# Reshaping a helical minibinder against a CdiI domain protein

How can a small helical protein cover hydrophobic patches while also satisfying the acidic and polar groups around them? That was the problem posed by this site on a CdiI C-terminal domain-containing protein from *Terriglobus albidus*. All structures and binding effects described here were computed, not measured at the bench.

Target sequence: MPFSISFRDEPDVIDEELRLAHGDLVIGTFHEELYANLFELSRADYEALWKLALETVLSGQKAALIVYYVSPEQSSNMEWWPMYPDGDIVYFQNQMPWHDRFPEPFSLDAPFALLHNRRTISEDTGDAISEWVVHRSAIEAFLSTFPASPSRPGEAS

Starting binder: MEEELEEVLEDLKDLEVEVKNRGDTKLLIKVKQLIFDIKVFIVKLEMKGSLNEEQEKHLKKILKRIVEAFEEFKNS

This is the structural model for those sequences.
């Protein structure tokens, strides 16, 4: 079951003041298109946070793939894909946290500090929370090809 | 659905003017946030043609907050 997260080699999507990077998230057979806001974070900033999150989950700690971030001065929310390790399995969820519901302001310096533990039932609705799963080896395989591997000019892996 | 979201966006822009004229700074910030948030979903629809189940859940949560902003203005 594969895993990947990447931006497409495409121009930014521009609509008035919005500037979005178009990307893809693959979790096994599941595929989601990403539209990451570039108002405050660059493509490289998102990729660095993704790398950190993937390394964190492989260490046995919860983390989240941040796919949309804008500060509370501009947007009510952000979007991330929490990852919850459980042995060799990693559970993914999708969340749109409200800035005003965090117990303290979100900080890019400690991006997973406000991530709650895994829940399987929504406290708001009582419905089951959607989850997607891969084996940790899929994340390891992807991370080995990620840009933070040994640098080399112009060579794709 | 895109036409419906464009109508919501126009209603929010009208609300923004009314809230600004009333001098309600706290509600004005909420309305500006919601305008920004809705524009993102309009772009997603333009690019994809549709929203998947998770994106629809997120949009529904934003629409609920939009309704609440209109009610807050009406009741203040």
């Amino acid at each position: 079951m594969p895993f990947s997260i990447s931006f497409r080699d495409e121009p930014d999507v521009i609509d008035e003041e919005l500037r979005l990077a178009h990307g893809d998230l693959v979790i096994g057979t599941f595929h989601e298109e990403l539209y990451a806001n570039l108002f405050e974070l660059s493509r490289a900033d998102y990729e660095a946070l993704w790398k950190l999150a993937l390394e964190t989950v492989l260490s046995g700690q919860k983390a989240a793939l941040i796919v949309y971030y804008v500060s509370p001065e501009q947007s009510s929310n952000m979007e991330w894909w929490p990852m919850y390790p459980d042995g060799d399995i990693v559970y993914f969820q999708n969340q749109m946290p409200w800035h005003d519901r965090f117990p303290e302001p979100f900080s890019l310096d400690a991006p997973f500090a406000l991530l709650h533990n895994r829940r399987t039932i929504s406290e708001d609705t009582g419905d089951a929370i959607s989850e997607w799963v891969v084996h940790r080896s899929a994340i390891e395989a992807f991370l080995s090809t990620f840009p933070a591997s040994p640098s080399r000019p112009g060579e794709a892996s | 659905m895109e036409e419906e979201l464009e109508e919501v966006l126009e209603d929010l822009k009208d609300l923004e003017v009314e809230v600004k004229n009333r001098g309600d700074t706290k509600l004005l910030i909420k309305v500006k946030q919601l305008i920004f948030d809705i524009k993102v979903f309009i772009v997603k629809l333009e690019m994809k043609g549709s929203l998947n189940e998770e994106q629809e859940k997120h949009l529904k949560k934003i629409l609920k907050r939009i309704v609440e902003a209109f009610e807050e203005f009406k009741n203040s």

The 76-residue binder met the target mainly through helices 2 and 3. Each step mutated the reference, meaning the best design so far. Mutated positions always belong to the binder.

## Step 1: V43N + K57H + R65V

V43 packed against target D15 and L20, while K57 grazed target S130. R65 lay on target W98 and paired with D100, near the like-charged R101.

Computed binding dropped sharply, and the starting design remained the reference. No reliable pose emerged, though a polar group on a hydrophobic patch and a lost salt bridge were plausible costs.

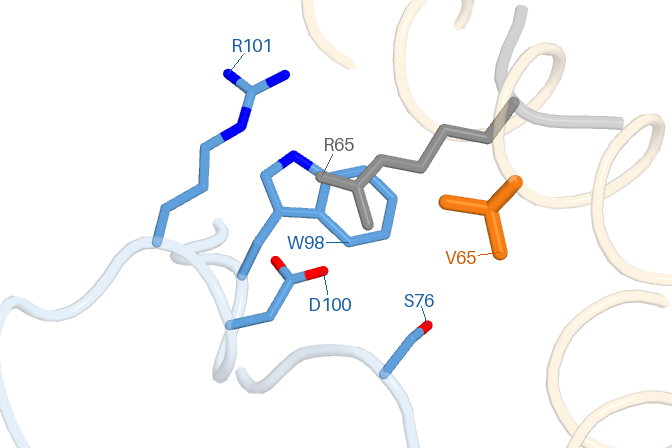
R65V beside target W98, D100 and R101, with the old side chain gray, the new one orange and target residues blue. Here and below, any dashes link polar atoms that lie close in one sampled model; some don't hold up in repeat predictions, and the text doesn't count them.

## Step 2: Q33K + H58N

Q33 hydrogen-bonded to the backbone of target P72 and touched S75 and S76. H58 rested on target M96.

The pair was predicted to boost binding and became the reference. K33 kept the backbone bond and reached target E73, while N58 stayed on M96 and added a hydrogen bond to target N77. Either that bond or a positive charge near the acidic loop may have helped.

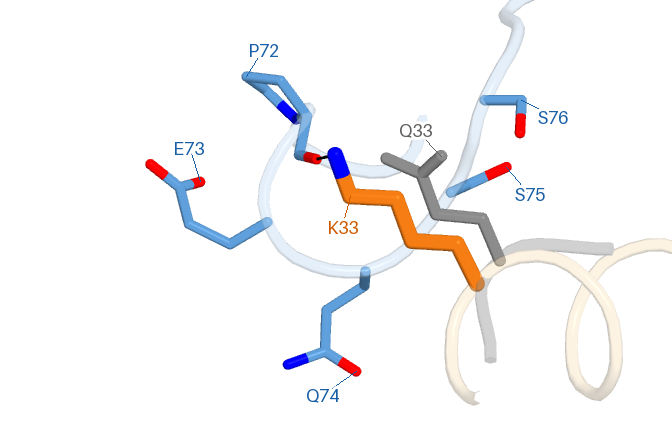
Q33K beside target P72, E73, S75 and S76.

## Step 3: K39R + K44D + N58D

K39 formed salt bridges with target E16 and E17, and K44 with E79. N58 contacted target N77 and M96.

These mutations were predicted to weaken binding severely and were discarded. The complex could not be modelled confidently, but two extra carboxylates, one replacing the partner of E79, probably suited this acidic surface poorly.

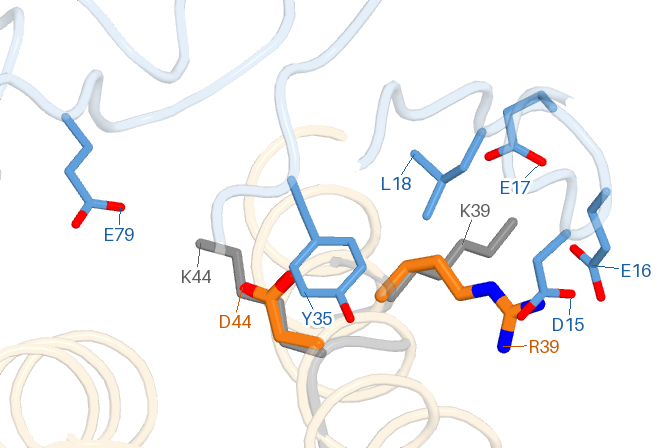
K39R + K44D near target E16, E17 and E79, with the variant overlaid on the earlier pose.

## Step 4: V43L + N52S

V43 touched target D15 and L20, and loop residue N52 hydrogen-bonded to target E32 and N94.

Computed binding went up, making this the new reference. L43 reached target V13 and L18 as well, while S52 retained the bond to E32. Fuller coverage of the hydrophobic patch may have outweighed the loss of salt bridges from binder K44 and K48.

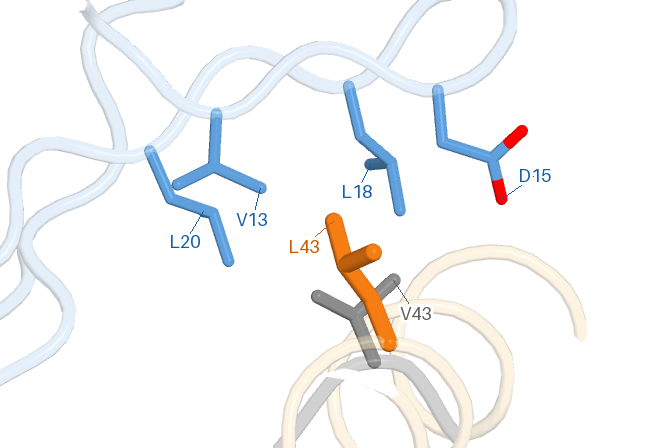
V43L among target V13, D15, L18 and L20.

## Step 5: F36Y + M47H + E54N

F36 lay against target L18, V70, Q74 and S75. M47 touched target V13, H22 and Y35, and E54 touched N94 and W132.

The combination was predicted to strengthen binding and was carried forward. Y36 exchanged its V70 contact for a hydrogen bond to target N37. H47 kept the methionine's neighbors and added a hydrogen bond to Y35, while N54 retained only N94. Adding polar bonds while preserving most packing was a likely benefit.

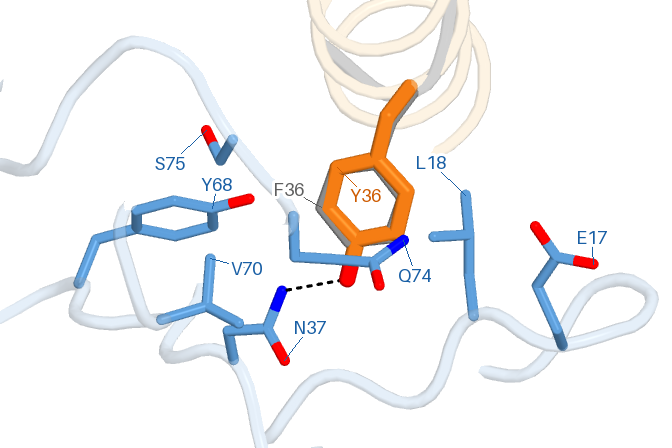
F36Y near target L18, N37, V70 and Q74.

## Step 6: K33L + K44L + K61L

K33 bonded to the backbone of target P72, K44 rested on target Y35, and K61 packed against target M96 and W98 while bonding to the M96 backbone.

Computed binding hardly moved, so the step 5 reference stayed. The leucines lost both backbone bonds but covered similar surfaces, suggesting that hydrocarbon contact could substitute for these lysines.

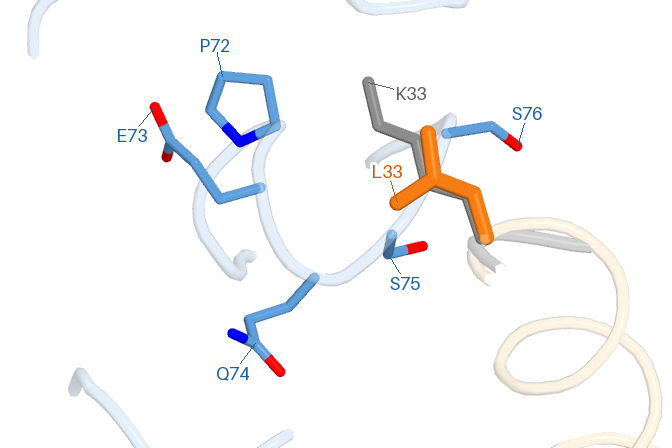
K33L along the target loop from P72 to S76.

## Step 7: V40L + N54Y

V40 sat against target L18 and Y68, and N54 against target N94.

This pair was predicted to diminish binding and was dropped. L40 added target L20, and Y54 moved onto target F30, S130 and W132. However, binder Q55 and N58 lost hydrogen bonds, so the extra bulk may have disturbed the seating of helix 3.

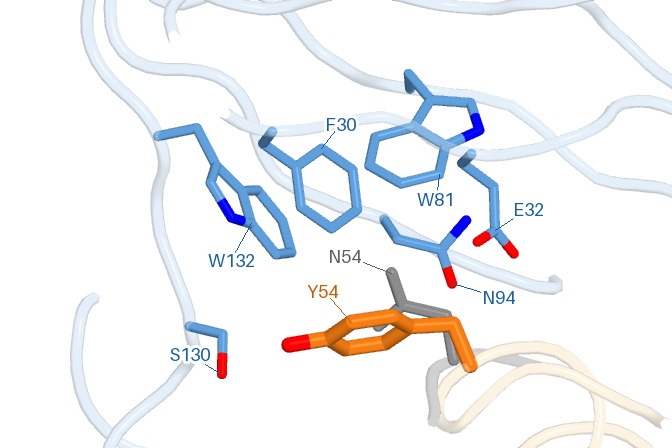
N54Y near target F30, N94, S130 and W132.

## Step 8: H47M + R65E

H47 touched target V13 and H22 and hydrogen-bonded to Y35. R65 lay on target W98 and paired with D100.

Computed binding went down, leaving the reference in place. M47 lost the H22 contact and the Y35 bond, while E65 paired with target R101 instead of D100. The new salt bridge apparently did not compensate, though either mutation could have been responsible.

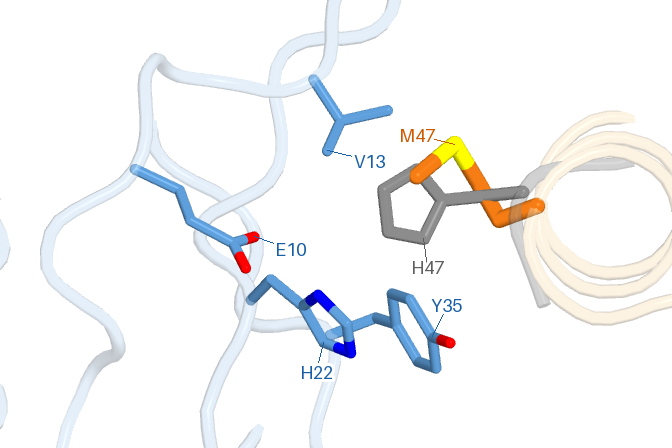
H47M beside target V13, H22 and Y35.

## Step 9: D37Y + S52K + K61D

D37 hydrogen-bonded to target S75, S76 and N77. S52 bonded to target E32, and K61 contacted target M96 and W98.

The set was predicted to be very harmful and was rejected. The pose shifted: Y37 met target Y68, M96 and E79, K52 moved to F30 and H31, and D61 paired with R101. Replacing a compact carboxylate that accepted several hydrogen bonds probably loosened the hold on the serine loop.

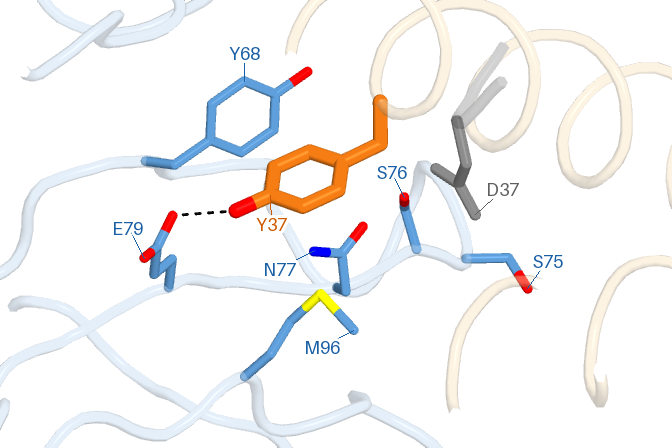
D37Y near target Y68, S75, S76, N77 and E79.

## Step 10: Y36F + N54E

Y36 packed on target L18, Q74 and S75 and bonded to target N37. N54 touched target N94.

Both reversions together were predicted to be harmless, but did not displace the reference. F36 traded the hydrogen bond for target V70, and E54 touched W132. Since M47H alone remained from step 5, histidine was the likeliest source of that gain.

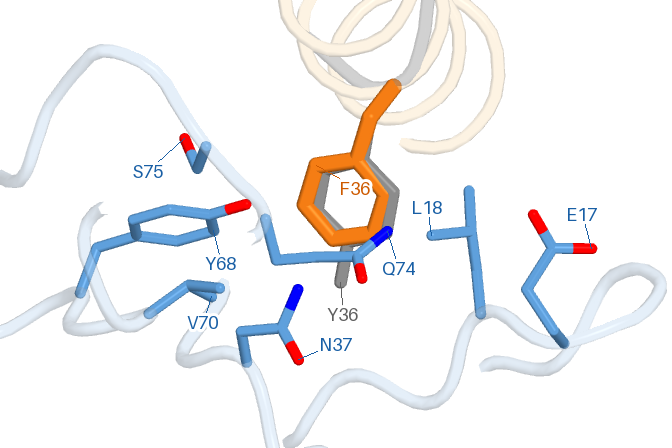
Y36F near target L18, N37 and V70.

## Step 11: Y36F + I62L

Y36 linked target L18 and N37 with the Q74–S75 loop, and I62 packed on target M96 and W98.

Computed binding stayed about level, as did the choice of reference. F36 again reached V70, while L62 kept only W98. The tyrosine hydroxyl and the exact branching at position 62 both appeared dispensable.

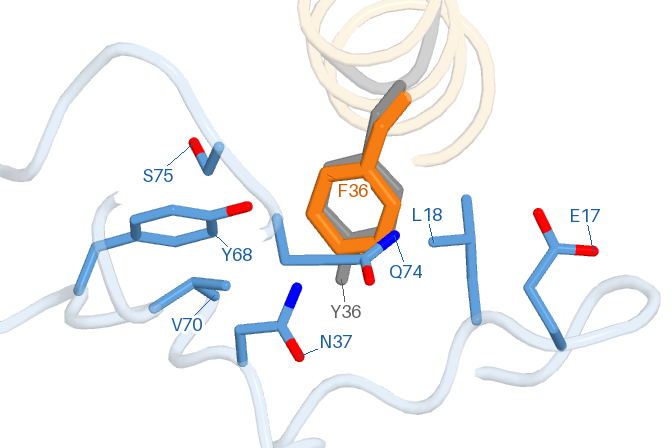
Y36F beside target L18, N37, Q74 and S75.

## Step 12: L43I + S52N

L43 covered target V13, I14, D15, L18 and L20, while S52 bonded to target E32.

Computed binding fell steeply, and the pair was set aside. N52 kept the E32 bond, but I43 only grazed V13, L18 and L20. Isoleucine branches closer to the backbone than leucine, which probably spoiled the fit, although the two mutations were not separated.

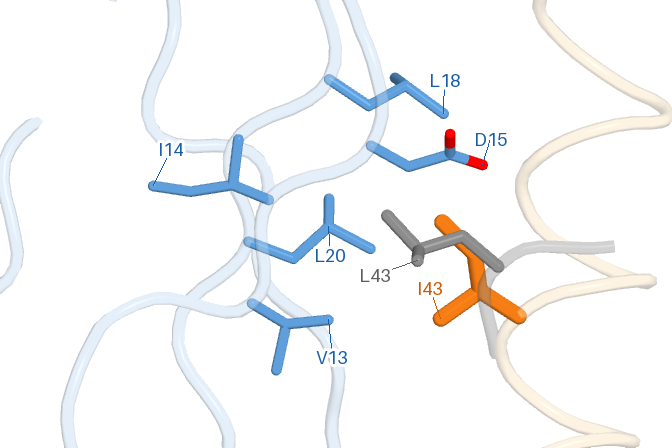
L43I among target V13, I14, L18 and L20.

## Step 13: D37R + K39S + L43V

D37 bonded to target S75, S76 and N77, K39 paired with target E16, and L43 filled the patch around target L18 and L20.

The trio was predicted to weaken binding greatly and was not retained. R37 held only N77, S39 touched L18 but lacked the salt bridge, and V43 reached just target D15 and Y35. Any of these losses could have contributed.

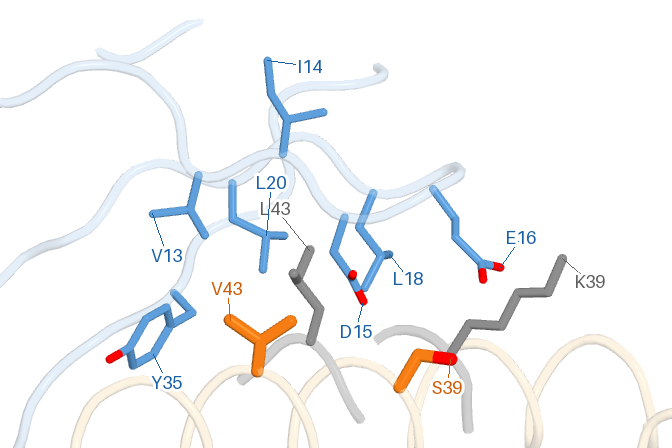
L43V + K39S near target D15, E16, L18 and L20.

## Step 14: K48Y + R65F

K48 packed on target E33 and Y35. R65 rested on target W98 and paired with D100.

The two aromatics were predicted to be harmful, so the reference stood. Y48 touched target H22 and Y35, while binder H47 lost its H22 contact and Y35 bond, suggesting competition for space. F65 packed on W98 and R101 but could not pair with D100.

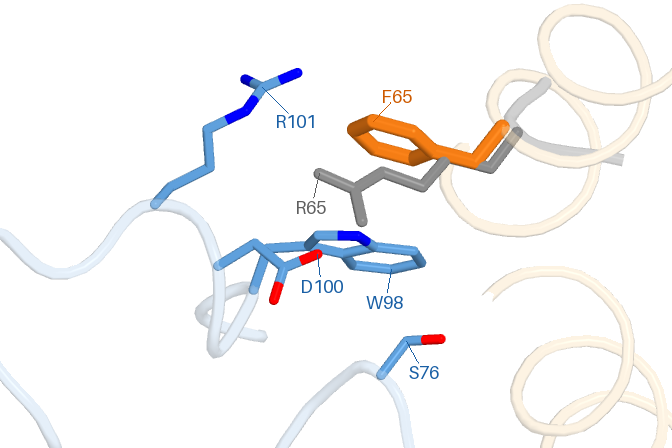
R65F beside target W98, D100 and R101.

## Step 15: K48A + K61A

K48 lay against target E33 and Y35, and K61 against target M96 and W98.

Computed binding was essentially unchanged, and the reference was kept. A48 still touched Y35 and A61 still touched W98, implying that the long lysine chains contributed little on balance.

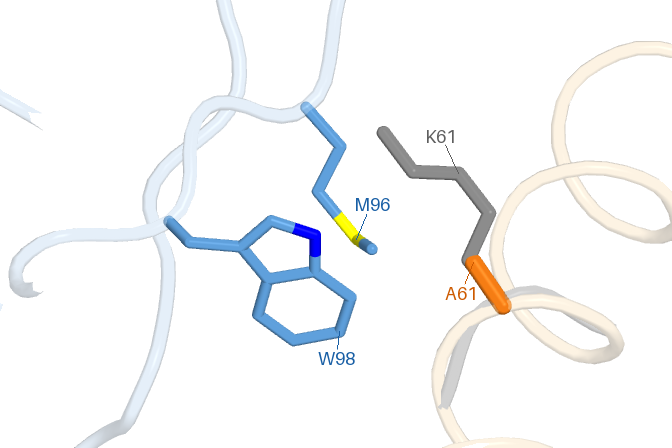
K61A near target M96 and W98.

## Step 16: N54E + K61M

N54 touched target N94. K61 packed on target M96 and W98 and bonded to the M96 backbone.

The pair was predicted to be neutral and was not adopted. E54 added target W132, and M61 preserved the packing without the backbone bond, consistent with the tolerance already seen at both positions.

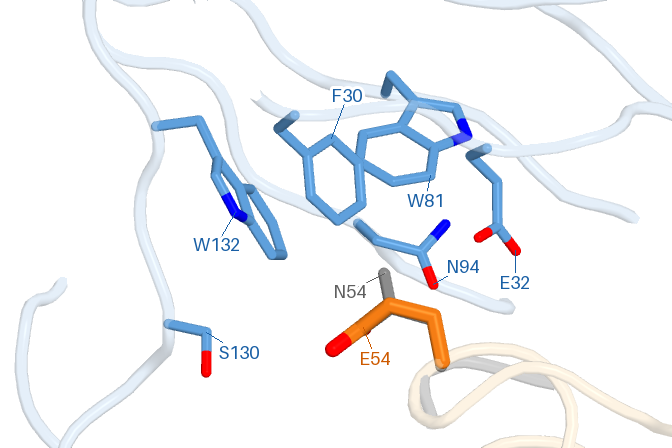
N54E near target N94 and W132.

## The resulting design

The step 5 design was the best overall, carrying Q33K + F36Y + V43L + M47H + N52S + E54N + H58N. Its interface was modelled confidently, and it was predicted to bind far more strongly than the start.

Final binder: MEEELEEVLEDLKDLEVEVKNRGDTKLLIKVKKLIYDIKVFILKLEHKGSLSENQEKNLKKILKRIVEAFEEFKNS

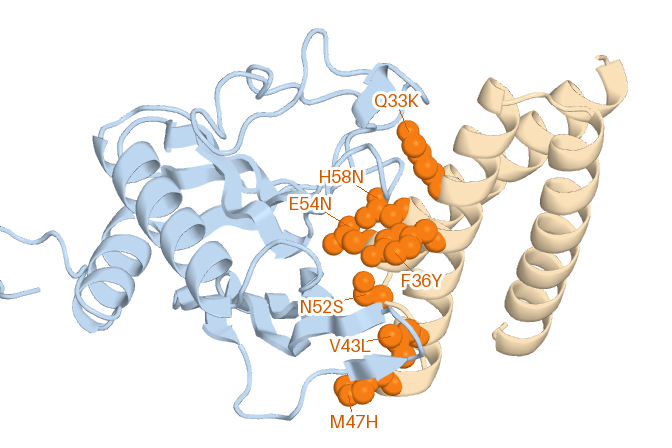
The final complex, with the target pale blue, the binder pale orange and side chains changed from the start as orange spheres.

## What this target wants from a binder

The predictions favored a closely fitted helix 2: leucine at binder position 43 over target V13, L18 and L20, histidine at 47 bonding to target Y35, and aspartate at 37 holding target S75 through N77. They accepted either phenylalanine or tyrosine at 36, alongside a compact V40. Favored designs also kept binder K39 near target E16, S52 bonding to E32, N58 on M96, and R65 between W98 and D100.

There was more freedom elsewhere. Binder positions 33, 44 and 62 accepted leucine, 48 accepted alanine, 54 accepted glutamate, and 61 took leucine, methionine or alanine.

The predictions argued against polar or beta-branched residues at 43, bulky replacements at 37, acids at 44 and 58, aromatics at 48 and 54, and replacing R65. Because these mutations came in groups, each warning remained an inference.